Client: Which surface does this minibinder cover? The target is PqqD, coenzyme PQQ synthesis protein D, from Bacteroidota.

Target sequence: MKLTQGTLDKLSDILGQSDYIVRYERGNFQSGWCLLESKKVVVLNKYLDLEGKINTLLDLIPQVSIDIDKLTHESQLLYDDIIKKANLIDPA

Starting binder: DEEESKEELAVRALLFILEAVFELRRQGKEDAEEEIKRIIEDAKKRLRARGLKLTVGFPGFSQ

Predicted complex (target, then binder):
């Protein structure tokens, strides 16, 4: 995994293409996500470094509903790779 | 208007939960996981009483 701003942007695009609002907030907390009715929100700790933000999104994306029909081709390839790697680490 | 109000409510509810989780894990008490579940369920119940459904997740949270 390349730990670059470009990678972070691509991961964020996957969420944004499913209408997730990504917020960076200050505070003493780990990052997380929620659904409130139709509102989809991901909150990351603003103080995470680039690696922390990337790893957080890699952990969160398999947990949330992603609208595959709305993903660009590039985002779909990345999403498929993320899910494959997640299944290898945590098989049923 | 209402959608932006729901966005801010969602952010505030999520932050409340996440900060409580952070504090409970920092304290290291044996009942931390049970208390985390209770806090999440209470938040869900309060919002459900307003007709709002909340689902939440974060790294290291297992059901």
């Amino acid at each position: 995994m390349k730990l670059t701003q470009g990678t972070l942007d691509k991961l964020s695009d996957i969420l944004g293409q499913s209408d997730y609002i990504v917020r960076y907030e200050r505070g003493n907390f780990q990052s997380g996500w929620c659904l409130l009715e139709s509102k989809k929100v991901v909150v990351l700790n603003k103080y995470l470094d680039l690696e922390g933000k990337i790893n957080t999104l890699l952990d969160l994306i398999p947990q949330v509903s992603i609208d595959i029909d709305k993903l660009t081709h590039e985002s779909q390839l990345l999403y498929d790779d993320i899910i494959k790697k997640a299944n290898l680490i945590d098989p049923a | 208007d209402e959608e932006e109000s729901k966005e801010e409510l969602a952010v505030r509810a999520l932050l409340f939960i996440l900060e409580a989780v952070f504090e409970l894990r920092r304290q290291g008490k044996e009942d931390a996981e049970e208390e985390i579940k209770r806090i999440i369920e209470d938040a869900k119940k309060r919002l459900r009483a307003r007709g709002l459904k909340l689902t939440v997740g974060f790294p290291g949270f297992s059901q």

Consultant: It covers the target's strands from I21 to V43 and their connecting loops. The binder's first helix lies across them, while its strand pairs with the target's W33 and L35. All structures and outcomes here are computed predictions, untested by experiment.

Client: The first trial changes the binder's K to F at position 6, G to N at 57 and F to K at 58. What happens?

Consultant: Predicted binding is greatly reduced. The binder's G57 starts with a backbone hydrogen bond to the target's W33, while its K6 and F58 only graze the target. The mutant cannot be placed reliably, so contacts offer no explanation, and the starting design remains the baseline.

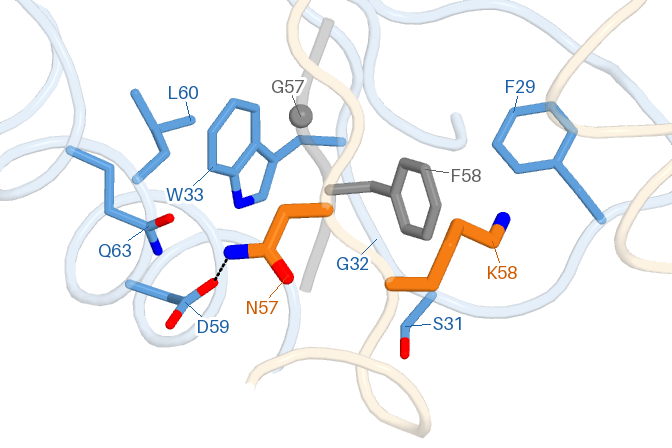
G to N at position 57 and F to K at 58 near target W33 and Q63, with old side chains gray, new ones orange and target residues blue. Dashes in these pictures mark polar contacts in a single prediction; the discussion ignores those that don't recur across predictions.

Client: What about L to F at position 14, K to S at 53 and T to R at 55?

Consultant: The calculation strongly disfavors them. The binder's F14 keeps the leucine's contacts with target G32, W33, C34 and V43. Its S53 loses a hydrogen bond to target E37, while its R55 gains one to the target's Q63 backbone. Helix contacts also shift, perhaps because the ring crowds the interface, but no mutation is isolated.

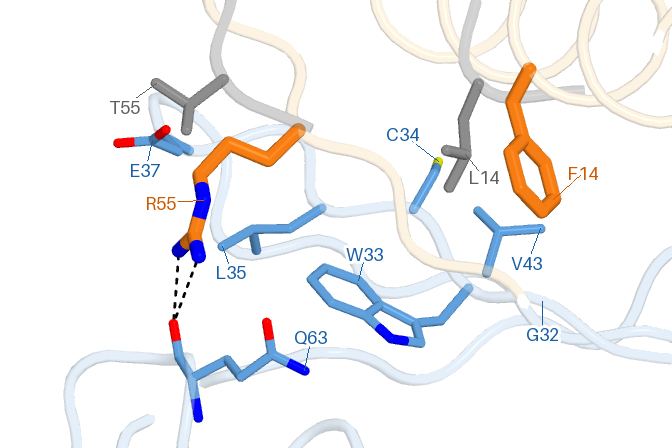
L to F at position 14 and T to R at 55, with target W33, C34, V43 and Q63.

Client: And L to F at position 18 alone?

Consultant: That is predicted to weaken binding sharply. The binder's L18 rests against target F29, S31 and G32. Phenylalanine leaves F29 for Q30, gaining a backbone hydrogen bond, but the binder's V11, L14 and L54 each lose contact with part of the target. The ring seems too bulky to sit there without displacing its neighbors.

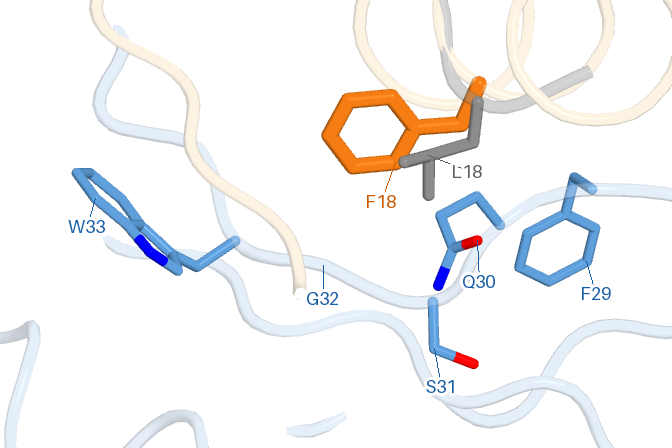
L to F at position 18, with target F29, Q30, S31 and G32.

Client: How does E to N at position 7 fare?

Consultant: Predicted binding is essentially unchanged, and the baseline stands. This helix residue stays against target I21 and trades a salt bridge with target R23 for a hydrogen bond to target K39. The salt bridge appears replaceable.

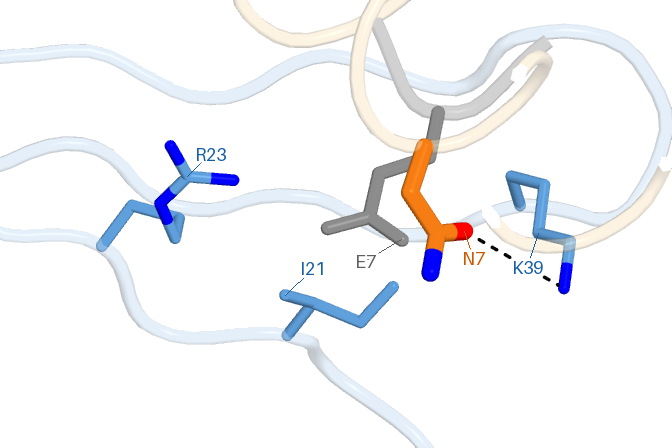
E to N at position 7, with target I21, R23 and K39.

Client: Suppose we combine E to D at position 7, L to T at 18 and L to V at 52?

Consultant: The set is predicted to be highly deleterious, and no dependable complex emerges. Shorter side chains might fail to reach the target's I21 and R23, F29 and E37, respectively, but that is only an inference.

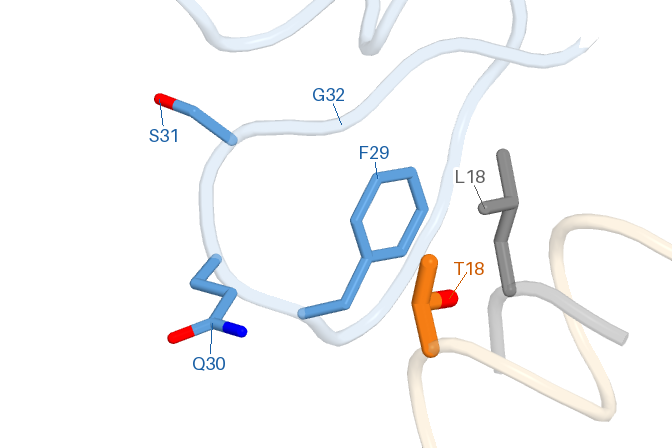
L to T at position 18, with target F29, S31 and G32.

Client: What comes of K to Y at position 6, F to A at 22 and V to A at 56?

Consultant: Predicted binding falls steeply. The binder's Y6 settles against target K39 and its A56 still meets target C34. At the helix's far end, however, A22 keeps target F29 but loses N28, and the binder's L18 loses target S31 and G32. Thinner coverage of that loop may contribute.

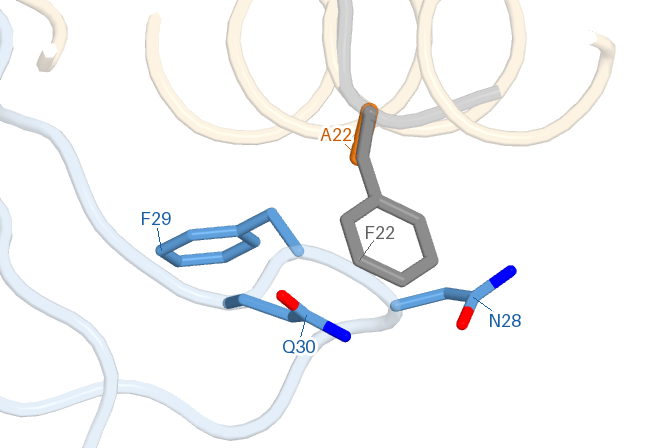
F to A at position 22, with target N28 and F29.

Client: And E to I at position 7?

Consultant: It is predicted to strengthen binding and becomes the baseline. Isoleucine gives up the salt bridge to target R23 and nestles against target I21 and K39, while the binder's L15 gains target V43. Since asparagine was neutral, removing the charge seems insufficient. The benefit probably comes from nonpolar contact with I21 and the lysine's hydrocarbon stem.

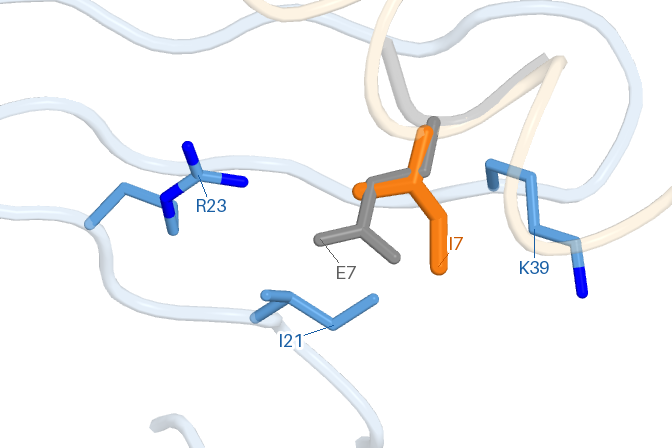
E to I at position 7, with target I21, R23 and K39.

Client: On that baseline, what about E to D at position 8, A to H at 10 and G to A at 51?

Consultant: They are heavily disfavored by the calculation. The binder's D8 keeps the salt bridge to target R23, and its A51 remains peripheral. Its H10 reaches beyond target L36 to K39, while its E3 and I7 lose their packing against that lysine. Histidine may be crowding them out, though it is not tested alone.

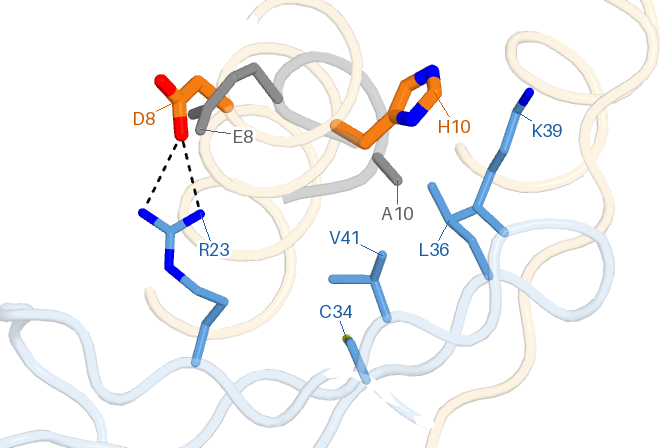
A to H at position 10 and E to D at 8, with target R23, L36 and K39.

Client: What does K to S at position 53 do by itself?

Consultant: It is predicted to be neutral and is not kept. Both residues hydrogen-bond to target E37 through the binder's backbone, which plausibly makes the side chain unimportant. That points to the other mutations in the second trial as the likelier cause of its loss.

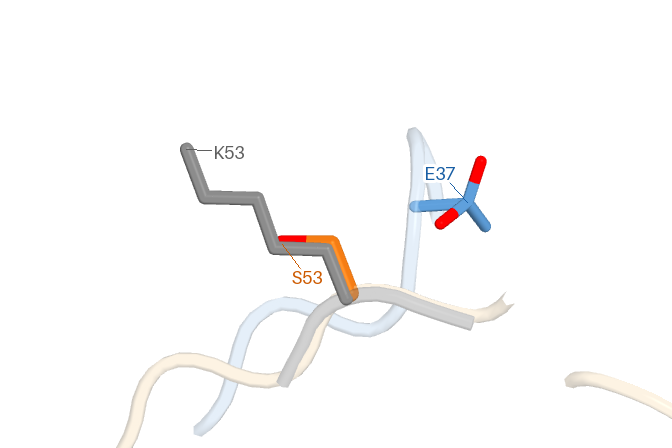
K to S at position 53, with target E37.

Client: How about L to N at position 15, E to Q at 19 and G to V at 57?

Consultant: Predicted binding drops drastically, with no trustworthy placement of the binder. In the baseline, its L15 and E19 both touch target F29, and L15 also meets target E25 and V43. A polar residue could suit that largely greasy patch poorly, or valine could disturb the pairing with target W33.

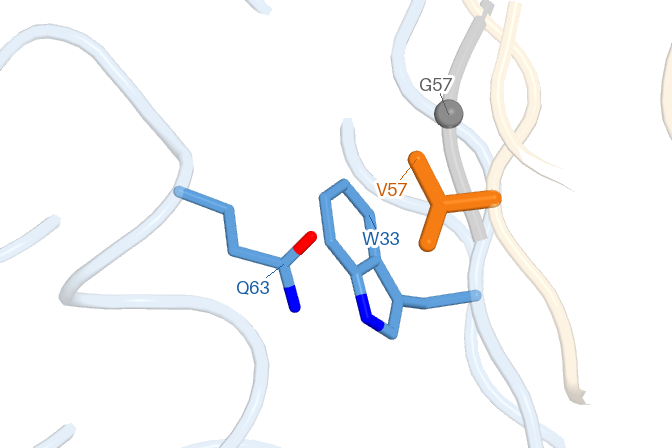
G to V at position 57, with target W33 and Q63.

Client: And E to Q at position 19 with G to L at 57 and F to L at 58?

Consultant: This is predicted to weaken binding greatly. The binder's Q19 still touches target F29. Its L57 keeps the backbone bond to target W33 and adds contact with W33 and Q63, but its L58 has no lasting partner, and its T55 stops packing against target W33 and L35. A side chain at 57 may unsettle the neighboring strand contacts.

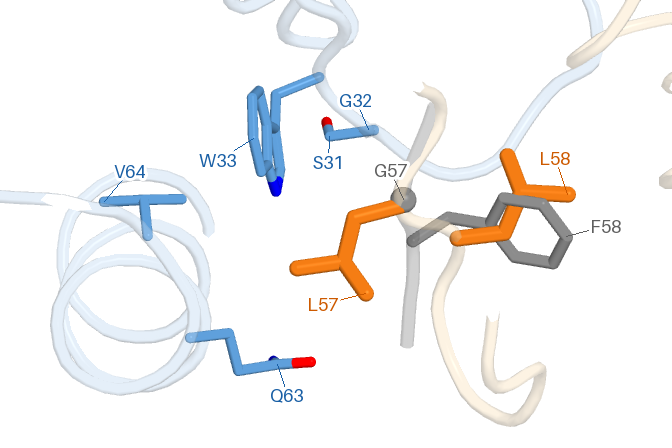
G to L at position 57 and F to L at 58, with target W33 and Q63.

Client: What happens with F to W at position 22?

Consultant: The calculation is indifferent, so phenylalanine stays. Either ring lies against target N28 and F29, suggesting that this site has room for extra bulk but does not reward it.

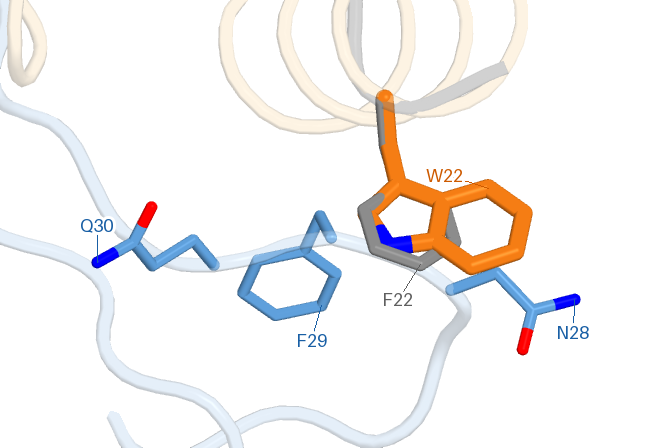
F to W at position 22, with target N28 and F29.

Client: And F to H at position 22, L to F at 54 and P to K at 59?

Consultant: Predicted binding is improved, and all three enter the baseline. The binder's H22 retains target N28 and F29, its F54 retains target C34 and L36, and its L52 gains L36. Its K59 loses the proline's faint contacts. Fuller nonpolar coverage of L36 is a plausible reason, but the credit belongs to the set.

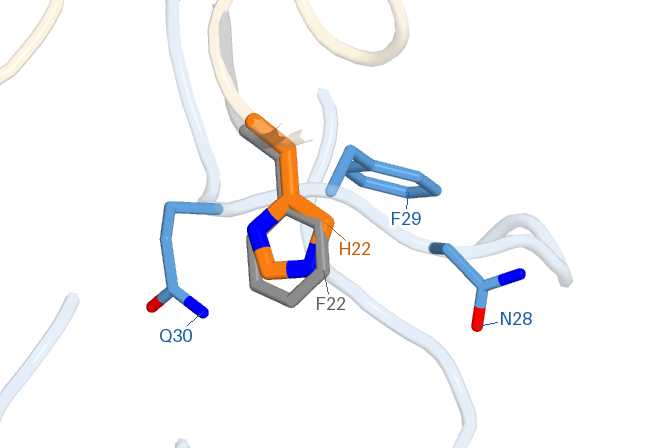
F to H at position 22, with target N28 and F29.

Client: From there, what about H to I at position 22, L to N at 52 and F to V at 54?

Consultant: These are predicted to be severely deleterious, and the binder's position becomes uncertain. They remove its ring beside target F29 and make its cover over target L36 smaller and more polar. Either change might matter.

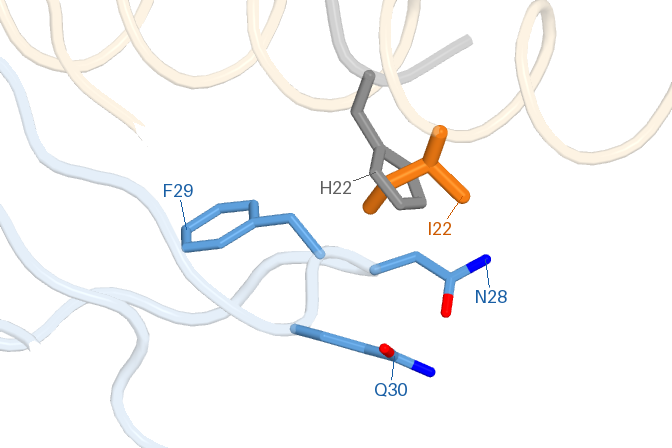
H to I at position 22, with target N28 and F29.

Client: How do E to W at position 3, L to I at 15 and G to R at 57 fare?

Consultant: The calculation disfavors them by a wide margin. The binder's W3 touches target K39 but cannot form the glutamate's salt bridge. Its I15 keeps target E25 while losing F29 and V43, and its R57 touches target W33 without the backbone bond. With losses at every site, blame cannot be divided.

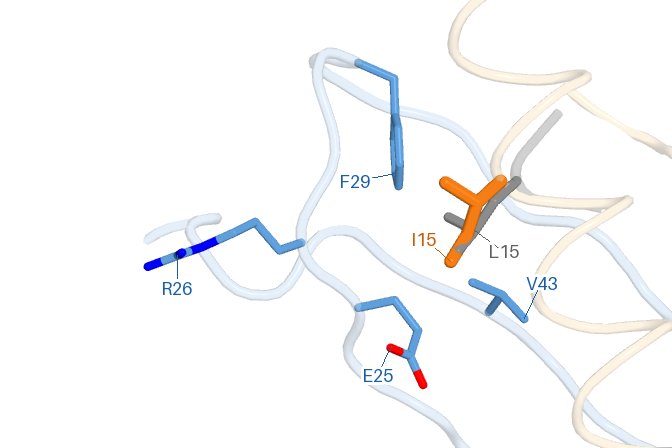
L to I at position 15, with target E25, F29 and V43.

Client: What of I to V at position 7, E to Q at 8 and L to Q at 9?

Consultant: Predicted binding is reduced. The binder's V7 still meets target I21 and K39, but its uncharged Q8 loses the salt bridge to target R23, and its polar Q9 only brushes target L36. Those losses are plausible causes, though the smaller valine could contribute.

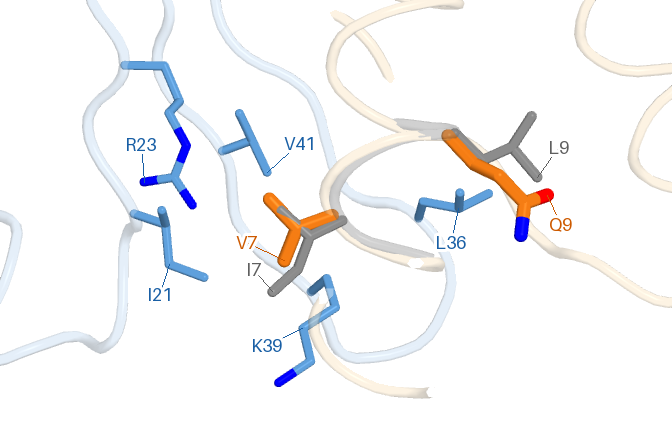
I to V at position 7 and L to Q at 9, with target I21, L36 and K39.

Client: And K to E at position 6, K to S at 53 and F to L at 54?

Consultant: They are predicted to weaken binding substantially. The binder's E6 stays marginal, and its S53 keeps the bonds to target E37. Its L54 still meets target C34 and L36, but its L52 loses L36. That fits a helpful role for F54, although the charge reversal is not ruled out and such modest contact changes hardly explain so large a drop.

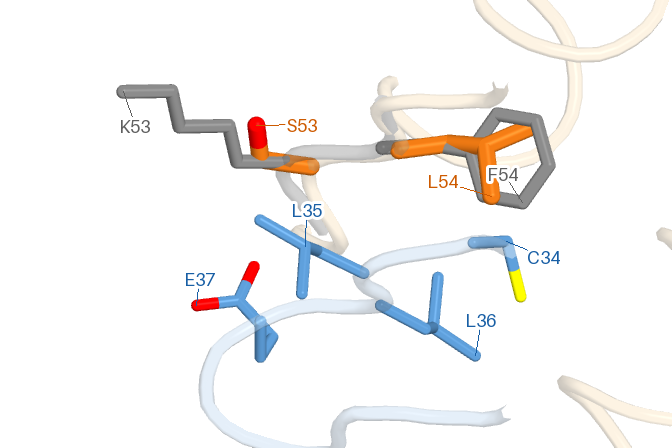
K to S at position 53 and F to L at 54, with target C34, L36 and E37.

Client: Which design comes out best overall?

Consultant: The one carrying E to I at position 7, F to H at 22, L to F at 54 and P to K at 59. Its interface is confidently modelled, and it is predicted to bind better than the start.

Final binder: DEEESKIELAVRALLFILEAVHELRRQGKEDAEEEIKRIIEDAKKRLRARGLKFTVGFKGFSQ

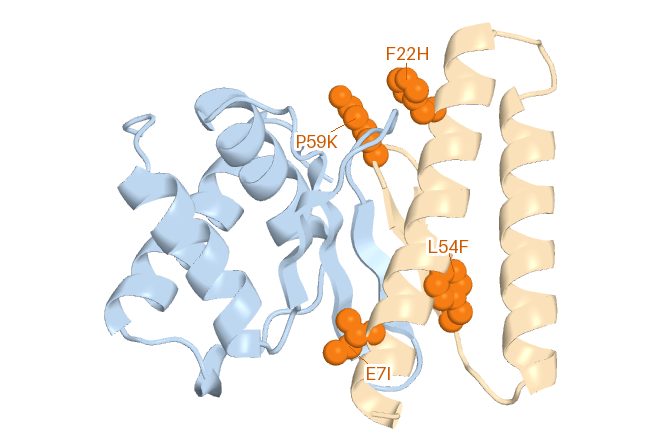
The final complex, with the target pale blue, the binder pale orange and the changed side chains as orange spheres.

Client: So what does this target want from a binder?

Consultant: The predictions favor a largely nonpolar helix face: isoleucine at 7 against target I21 and K39, small alanine at 10, and leucines at 14, 15 and 18 over target C34, V43 and F29. A ring suits position 22. The best design also has glutamates at 3 and 8 for target K39 and R23, with L9, L52 and F54 covering target L36. Binder positions 53, 55 and 57 supply backbone bonds to target E37, L35 and W33.

The calculation argues against phenylalanine at 18. It also disfavors replacing glycine at 57, enlarging 10 or 14, and putting polar residues at 9, 15 or 52, though that evidence comes only from combined mutations.